# Side chain by side chain: a minibinder for a COQ10 START domain protein

The target is the coenzyme Q-binding protein COQ10 START domain-containing protein from Actinomycetota.

Target sequence: MGAAAHYIEVDAPPQACYDWWRSLRKLPQIMSDVKSVEPKDGADHRTVWTVSGPAGTSLTWEADIVEDAAPQKIAWATVDSADPDVKNAGVVRFDDKGNGRTGVEISLTYDPPAGKLGEAVASLFADPQKKVERAAYEFKTVIEAR

Starting binder sequence: DEDFSEGEFGRKFVAAFEASMKAMEAAQKKDPNILESDSAVKRIVRKAAKKHGLSKDAAFDLIFTLRRIRERLLRRARAAQ

The predicted pose of the binder on its target:
């Protein structure tokens, strides 16, 4: 079980940051391990995540947007009813710094699978702090080029 | 509201997470049903967040992000009963 979090300031207003994040479909642009995030059956709140697994395989799970406080906050979590092999939850906050700037707080927790599956996917959960820091930097690059 | 260096928020959040995990597990040893209470979980996590200098908003985020881990701990306690 683990957590990672990072803060970064970006030269874009909170609404622009929120609009970029809301669908979660753009996350592959900033998180290299995420192959895709797609709406489940056209749903607005539920997505299917496909993430790089060991030896060229993929891991897949469903997540819901559980809290949506536009334009300040988006929170999501894996759908518990499917008892997913990988459980995670995330929050992104957009703090208005004025002058078209936003403080972005990204926080994540995750509970990798136990046993041999957990050992096989351990590299996906290696150095999660470095991964979230990279994602924040990549987001800054993308949103400031908008 | 504090100015955070690039890594300071992350260090505080992770430290508060680890302290929260230890405290929830310890509380569950004393009362296997304690994590059923939202107010008990909030008190445990807010105490850890304050100890490690995490803001109120970040403490709410920590409580939220712990939800799947809290559920796993509850399932383990129920299975042991």
């Amino acid at each position: 079980m683990g957590a990672a979090a990072h803060y970064i300031e970006v030269d874009a207003p909170p609404q622009a940051c929120y609009d970029w994040w809301r669908s979660l479909r753009k996350l592959p642009q900033i998180m290299s391990d995420v192959k895709s995030v797609e709406p489940k059956d056209g749903a607005d709140h539920r997505t299917v995540w496909t993430v790089s697994g060991p030896a060229g395989t993929s891991l897949t799970w469903e997540a819901d947007i559980v809290e949506d406080a536009a334009p300040q906050k988006i929170a999501w979590a894996t759908v518990d009813s499917a008892d997913p092999d990988v459980k995670n939850a995330g929050v992104v906050r957009f703090d208005d710094k004025g002058n078209g700037r936003t403080g972005v707080e990204i926080s994540l927790t995750y509970d990798p699978p136990a046993g041999k599956l957990g050992e096989a996917v351990a590299s996906l959960f290696a150095d999660p702090q470095k991964k979230v820091e990279r994602a924040a930097y990549e987001f800054k690059t993308v949103i400031e080029a908008r | 509201d504090e100015d955070f260096s690039e890594g300071e928020f992350g260090r505080k959040f992770v430290a508060a997470f680890e302290a929260s995990m230890k405290a929830m597990e310890a509380a569950q040893k004393k009362d296997p049903n304690i994590l059923e209470s939202d107010s008990a979980v909030k008190r445990i996590v807010r105490k850890a967040a304050k100890k490690h200098g995490l803001s109120k908003d970040a403490a709410f985020d920590l409580i939220f992000t712990l939800r799947r881990i809290r559920e796993r701990l509850l399932r383990r306690a129920r299975a042991a009963q």

All structures and binding effects described here are predicted by computer, not measured in a lab.

## 1. F13->L

Q: Is the binder with F13->L weaker or stronger?

A: Much weaker, by prediction, so the starting design remains the baseline. F13, in the binder's helix 2, rests against target strand residues A3, A5 and S107. These small side chains probably leave a space that a broad ring fills better than leucine.

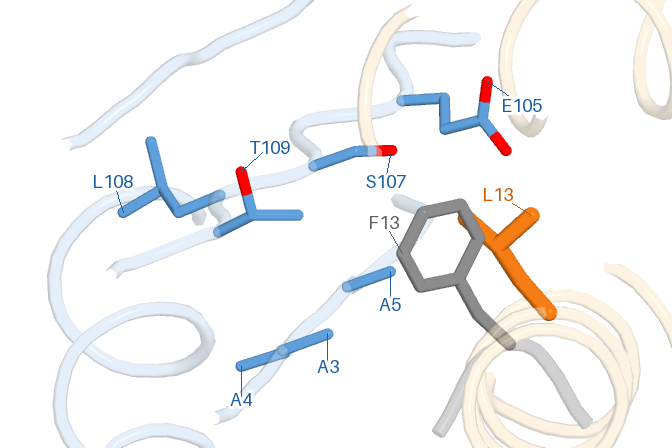
F13->L near target A3, A5 and S107, with the old side chain gray, the new one orange and target residues blue. Each close-up shows one of several predicted models, with close polar atoms joined by dashes; some don't hold up in repeat predictions, and the text doesn't count them.

## 2. D61->E

Q: Does D61->E leave binding intact?

A: No, it severely impairs predicted binding. D61, in binder helix 4, forms salt bridges with target K73 and R93 and touches V91. The mutant cannot be placed reliably on the target. Glutamate keeps the charge but is longer, suggesting that reach matters here.

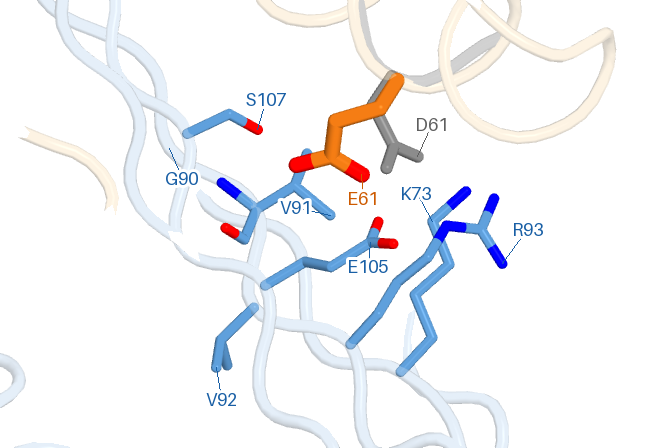
D61->E laid onto the baseline's pose, beside target K73, V91, R93 and E105.

## 3. D57->E

Q: After D57->E, how well does this binder bind?

A: About as well as before, the prediction says. Either acid at this helix 4 position leans on target R93 and makes a backbone hydrogen bond with it, so extra length appears harmless. The baseline keeps D57.

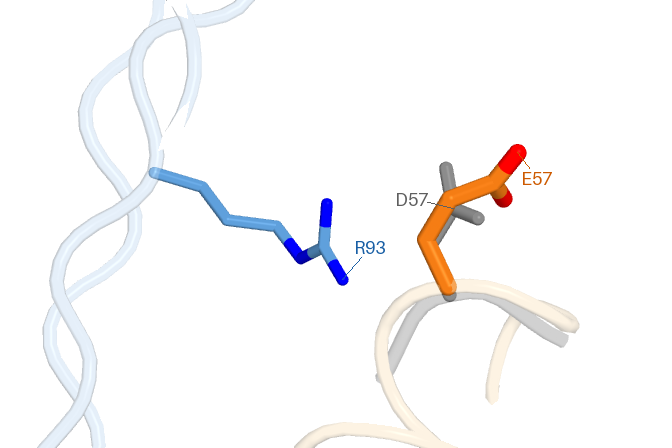
D57->E next to target R93.

## 4. G7->Q

Q: Would the G7->Q mutant outcompete the baseline for the target?

A: No, it is expected to lose badly. G7 sits in a binder loop and only grazes target H6, so contacts explain little. The loop may need a backbone shape that glycine adopts more easily than glutamine.

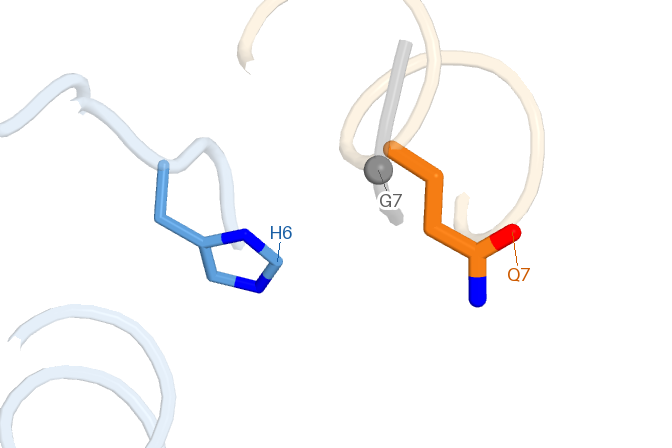
G7->Q overlaid on the baseline's pose, near target H6.

## 5. I69->F

Q: Will the target be bound less tightly after I69->F?

A: No, more tightly in the model, and F69 joins the baseline. Both side chains reach from helix 4 to target M1, but the ring may cover the methionine better. Elsewhere, binder E6 gains contact with target Y7 and I8, and binder F64 with target A89, while the binder's V14, M21 and D61 lose some packing. The benefit may therefore not be purely local.

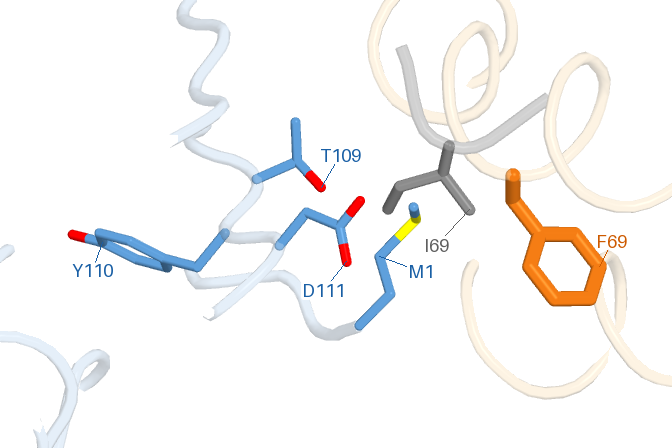
I69->F beside target M1, T109 and D111.

## 6. D61->V

Q: Does D61->V make a weaker or stronger binder?

A: A far weaker one, as computed. Valine cannot form the salt bridges that aspartate makes with target K73 and R93. Any hydrophobic contact it might offer target V91 apparently fails to compensate.

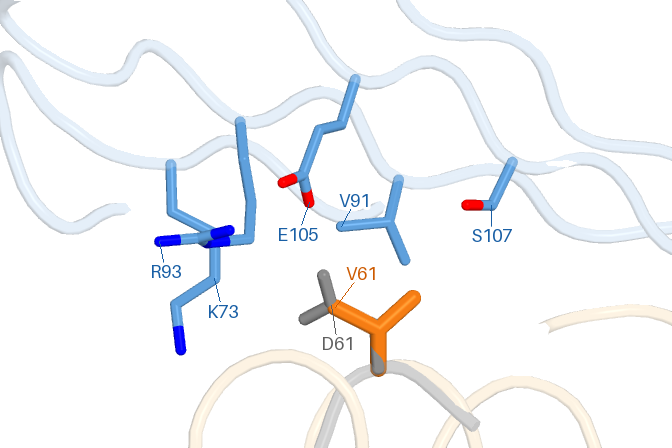
D61->V among target K73, V91 and R93.

## 7. F9->L

Q: Is binding preserved with F9->L?

A: No, predicted binding drops sharply. F9, in helix 2, lies across target A5, H6, Y7 and E105, and the mutant has no dependable docked arrangement. Leucine is still hydrophobic, so the ring's size and flat face probably matter on this strand surface.

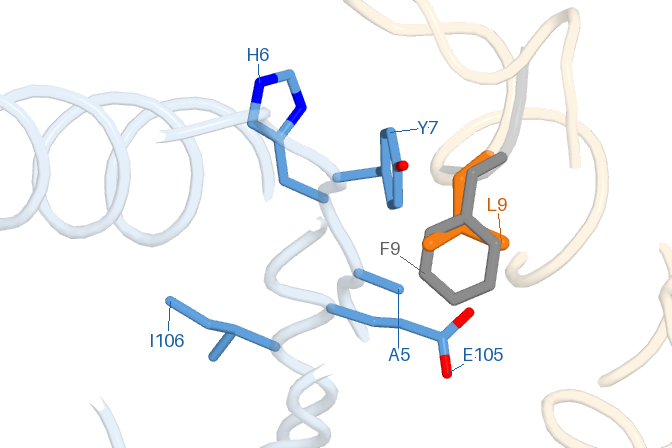
F9->L by target A5, H6, Y7 and E105.

## 8. R72->F

Q: How well does the binder hold on after R72->F?

A: Less well than before, by prediction. R72, in helix 4, forms a salt bridge with target D111, whereas phenylalanine finds no lasting partner. Binder F64 also loses touch with target W76. The missing charge pair is the simplest explanation.

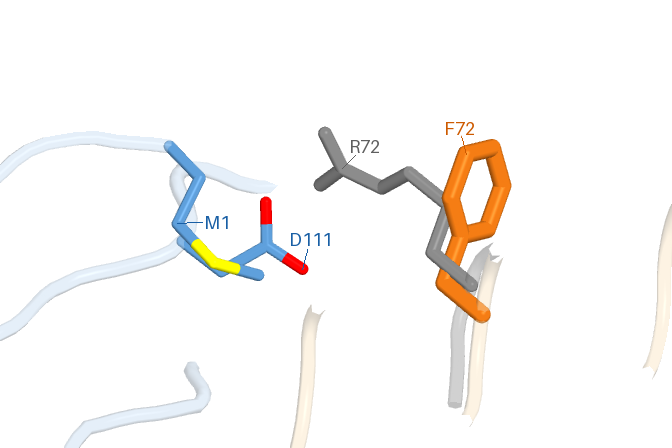
R72->F near target M1 and D111.

## 9. F64->H

Q: Would the F64->H mutant beat the baseline to the target?

A: No, it is predicted to fall far behind. F64 extends from helix 4 into a hydrophobic patch formed by target V66, A75, W76, A89 and V91. Histidine is smaller and more polar, and burying it there probably sacrifices hydrogen bonds to water for little return.

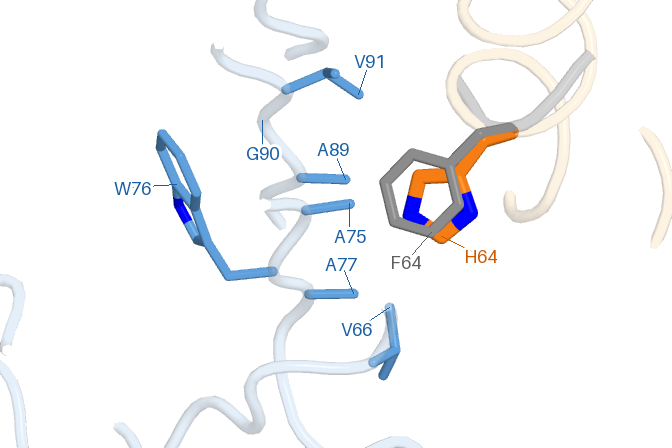
F64->H laid onto the baseline's pose, with target V66, A75, W76, A89 and V91.

## 10. D61->E

Q: With F69 now in the binder, will D61->E loosen its grip?

A: Yes, modelled binding is much looser. Aspartate still pairs with target K73 and R93 in this baseline, and glutamate again yields no trustworthy complex. The preference for the shorter acid holds in both backgrounds.

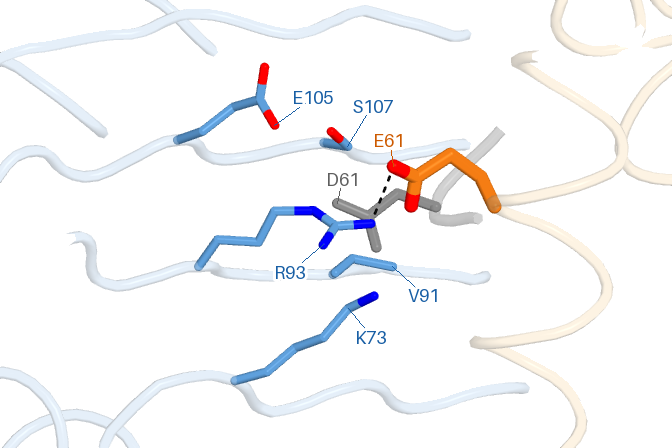
D61->E beside target K73, R93 and E105.

## 11. E6->Y

Q: Weaker or stronger: the binder with E6->Y?

A: Much weaker, according to the prediction. E6, in binder helix 1, lies against target Y7 and I8. Tyrosine adds bulk and removes a charge, but without a reliable structure for the mutant it is unclear which matters.

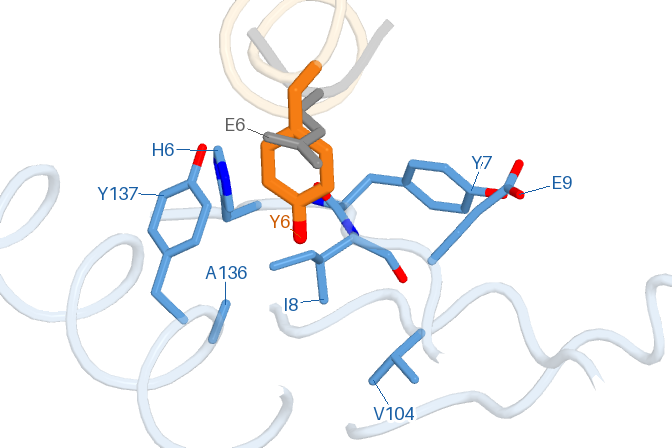
E6->Y overlaid on the baseline's pose, near target H6, Y7 and I8.

## 12. G10->K

Q: Does G10->K leave binding intact?

A: No, it is expected to impair binding. G10, in helix 2, just brushes target A5. Lysine presses against target A5 and Q129, but binder E6 loses its contacts with target Y7 and I8. A long side chain here may nudge the neighboring part of the binder away.

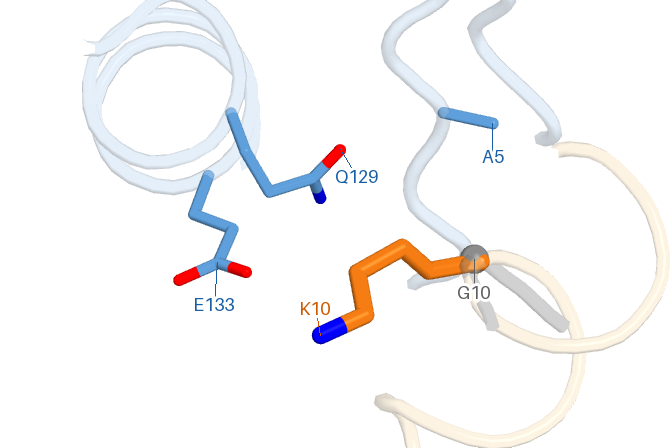
G10->K with target A5, Q129 and E133.

## 13. F64->Y

Q: After F64->Y, how well does this binder bind?

A: Far less well, as modelled. Tyrosine adds only a hydroxyl to the ring, yet the mutant finds no convincing fit. The patch around target V66, A75 and V91 may offer that group neither room nor a hydrogen-bond partner.

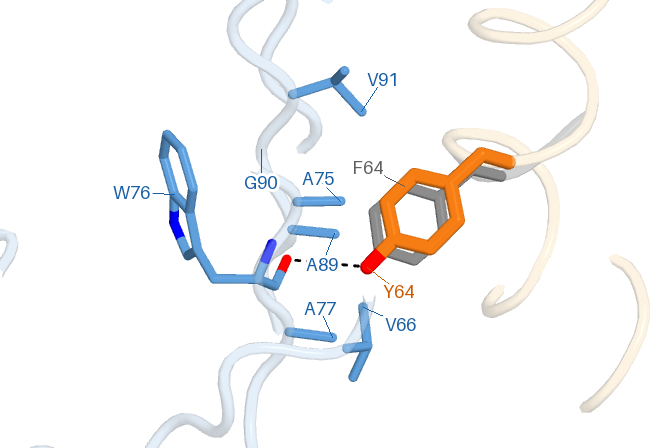
F64->Y among target V66, A75, W76 and V91.

## 14. T65->G

Q: Would the T65->G mutant outcompete the baseline?

A: Yes, it is predicted to, and G65 is carried forward. T65, in helix 4, sits against target T109, which glycine only skims. Packing is also lost between binder E6 and target Y7 and I8, and between binder R68 and target M1, so the contacts do not explain the gain. Perhaps removing the branched side chain lets the helix settle more comfortably on the target's strands, despite glycine's usual cost to helix stability.

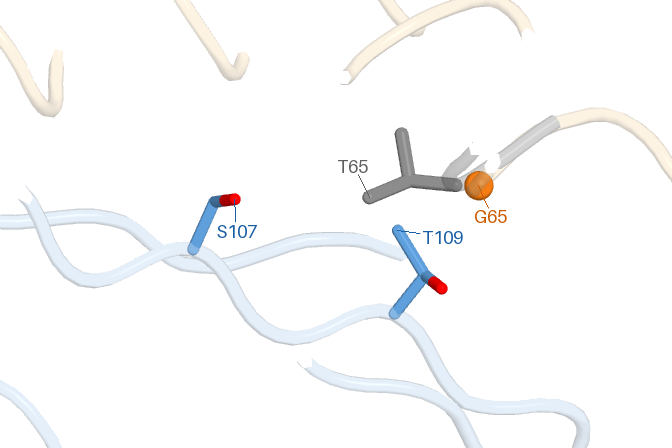
T65->G next to target S107 and T109.

## 15. F64->W

Q: Will the target be held less tightly after F64->W?

A: Yes, much less tightly, by prediction. Tryptophan's double ring may be too large for the space that phenylalanine fills among target V66, A75, W76, A89 and V91. Together with histidine and tyrosine, it suggests a site selective for both size and polarity.

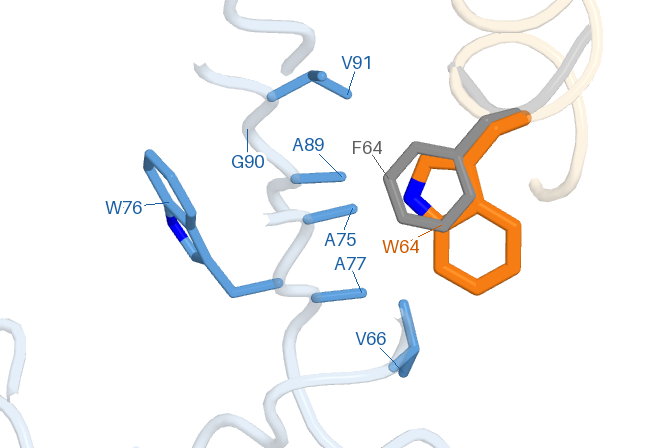
F64->W laid onto the baseline's pose, with target V66, A75, W76, A89 and V91.

## 16. F9->K

Q: Is the binder weaker or stronger with F9->K?

A: Far weaker in the model. Lysine could in principle pair with target E105, but no credible complex emerges. Like leucine, it lacks the flat ring that covers target A5, H6 and Y7, which is probably what this position needs.

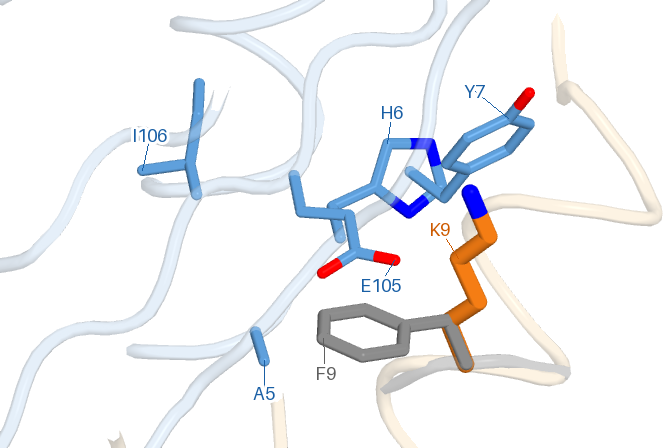
F9->K overlaid on the baseline's pose, by target A5, H6, Y7 and E105.

## 17. R68->F

Q: Does binding stay intact with R68->F?

A: Yes, and predicted binding improves, so F68 enters the baseline. R68, in helix 4, forms a salt bridge with target D80 but also sits near the positive charge of target K87. Phenylalanine gives up the bridge and lies along target K87, N88 and A89, plausibly trading mixed electrostatics for better packing.

Nearby, binder G65 gains a backbone hydrogen bond to target T109 and binder R67 meets target A77, although binder R75 now approaches the like charge of target K87.

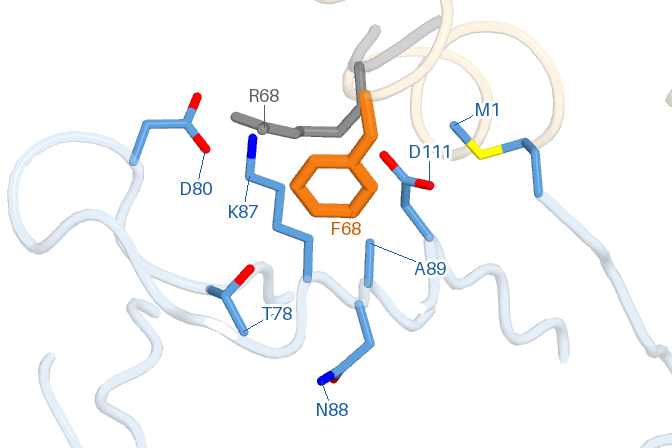
R68->F beside target D80, K87, N88 and A89.

## 18. D3->N

Q: How well does the binder bind after D3->N?

A: About as well as before, as computed. Neither residue at this helix 1 position keeps in contact with the target, which is probably why removing the charge matters little. The baseline retains D3.

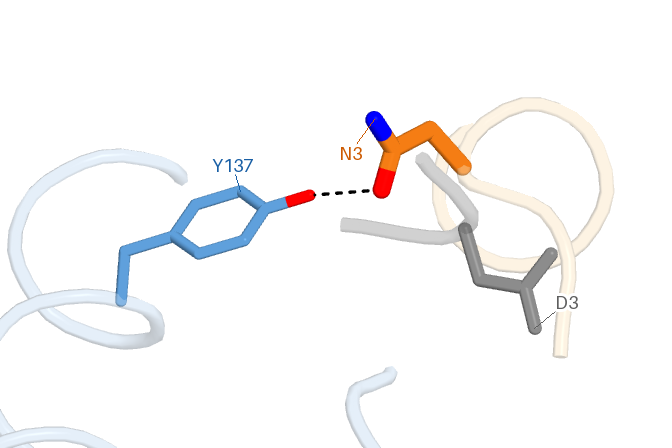
D3->N shown with target Y137.

## 19. F68->N

Q: Would the F68->N mutant win the target from the baseline?

A: No, it is expected to lose. Where phenylalanine covers target K87, N88 and A89, asparagine makes only glancing contact with target M1, D80, K87 and D111. Binder F64 also takes over from R67 in touching target A77. Since asparagine is neutral too, the ring's advantage over arginine probably involves packing as well as charge removal.

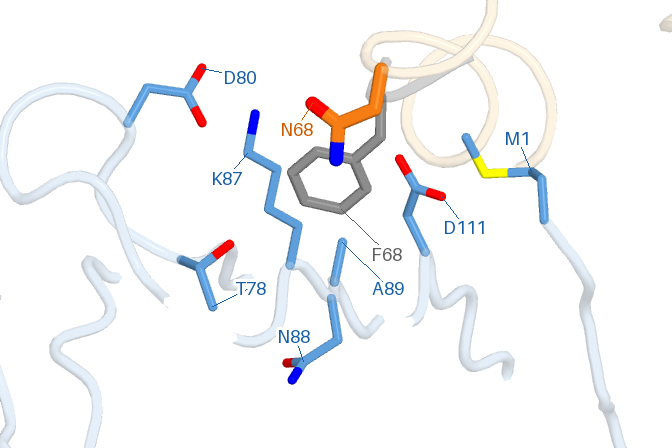
F68->N near target D80, K87, N88 and A89.

## What this target wants from a binder

The best design of the series carries T65->G + R68->F + I69->F and is predicted to bind far better than the starting design.

Final binder sequence: DEDFSEGEFGRKFVAAFEASMKAMEAAQKKDPNILESDSAVKRIVRKAAKKHGLSKDAAFDLIFGLRFFRERLLRRARAAQ

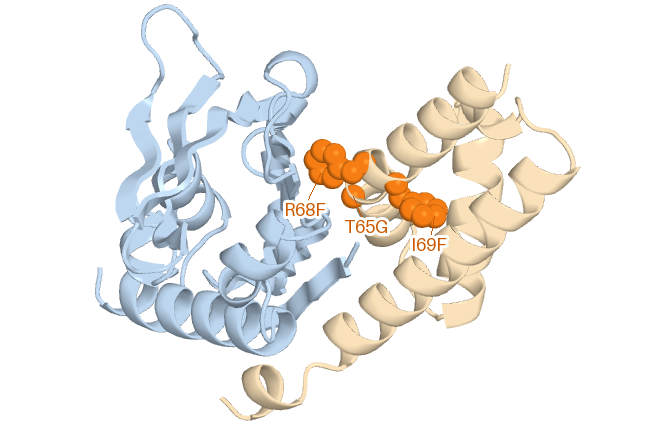
The final complex, with the target pale blue, the binder pale orange and the side chains that differ from the start as orange spheres.

The predictions favor phenylalanine rings laid against the target's strands. From binder helix 2, F9 covers target A5 to Y7 and F13 covers target A3, A5 and S107, while binder F17, never varied here, lies over target M1 to A3. From helix 4, F64 fills the patch around target V66 and V91, F68 follows target K87 to A89, and F69 meets target M1.

Around those rings, they favor well-placed charges: aspartate at binder position 61 for target K73 and R93, and arginine at 72 for target D111. Glycine is preferred to the alternatives tried at binder positions 7, 10 and 65, and glutamate to tyrosine at 6. Positions 3 and 57 tolerate the mild replacements tested.

The predictions argue against trading the binder's rings at 9, 13 or 68 for nonaromatic side chains, removing the charge at 61 or 72, and assuming that similar residues are interchangeable. Glutamate at 61 and histidine, tyrosine or tryptophan at 64 all look conservative, yet each carries a large predicted cost.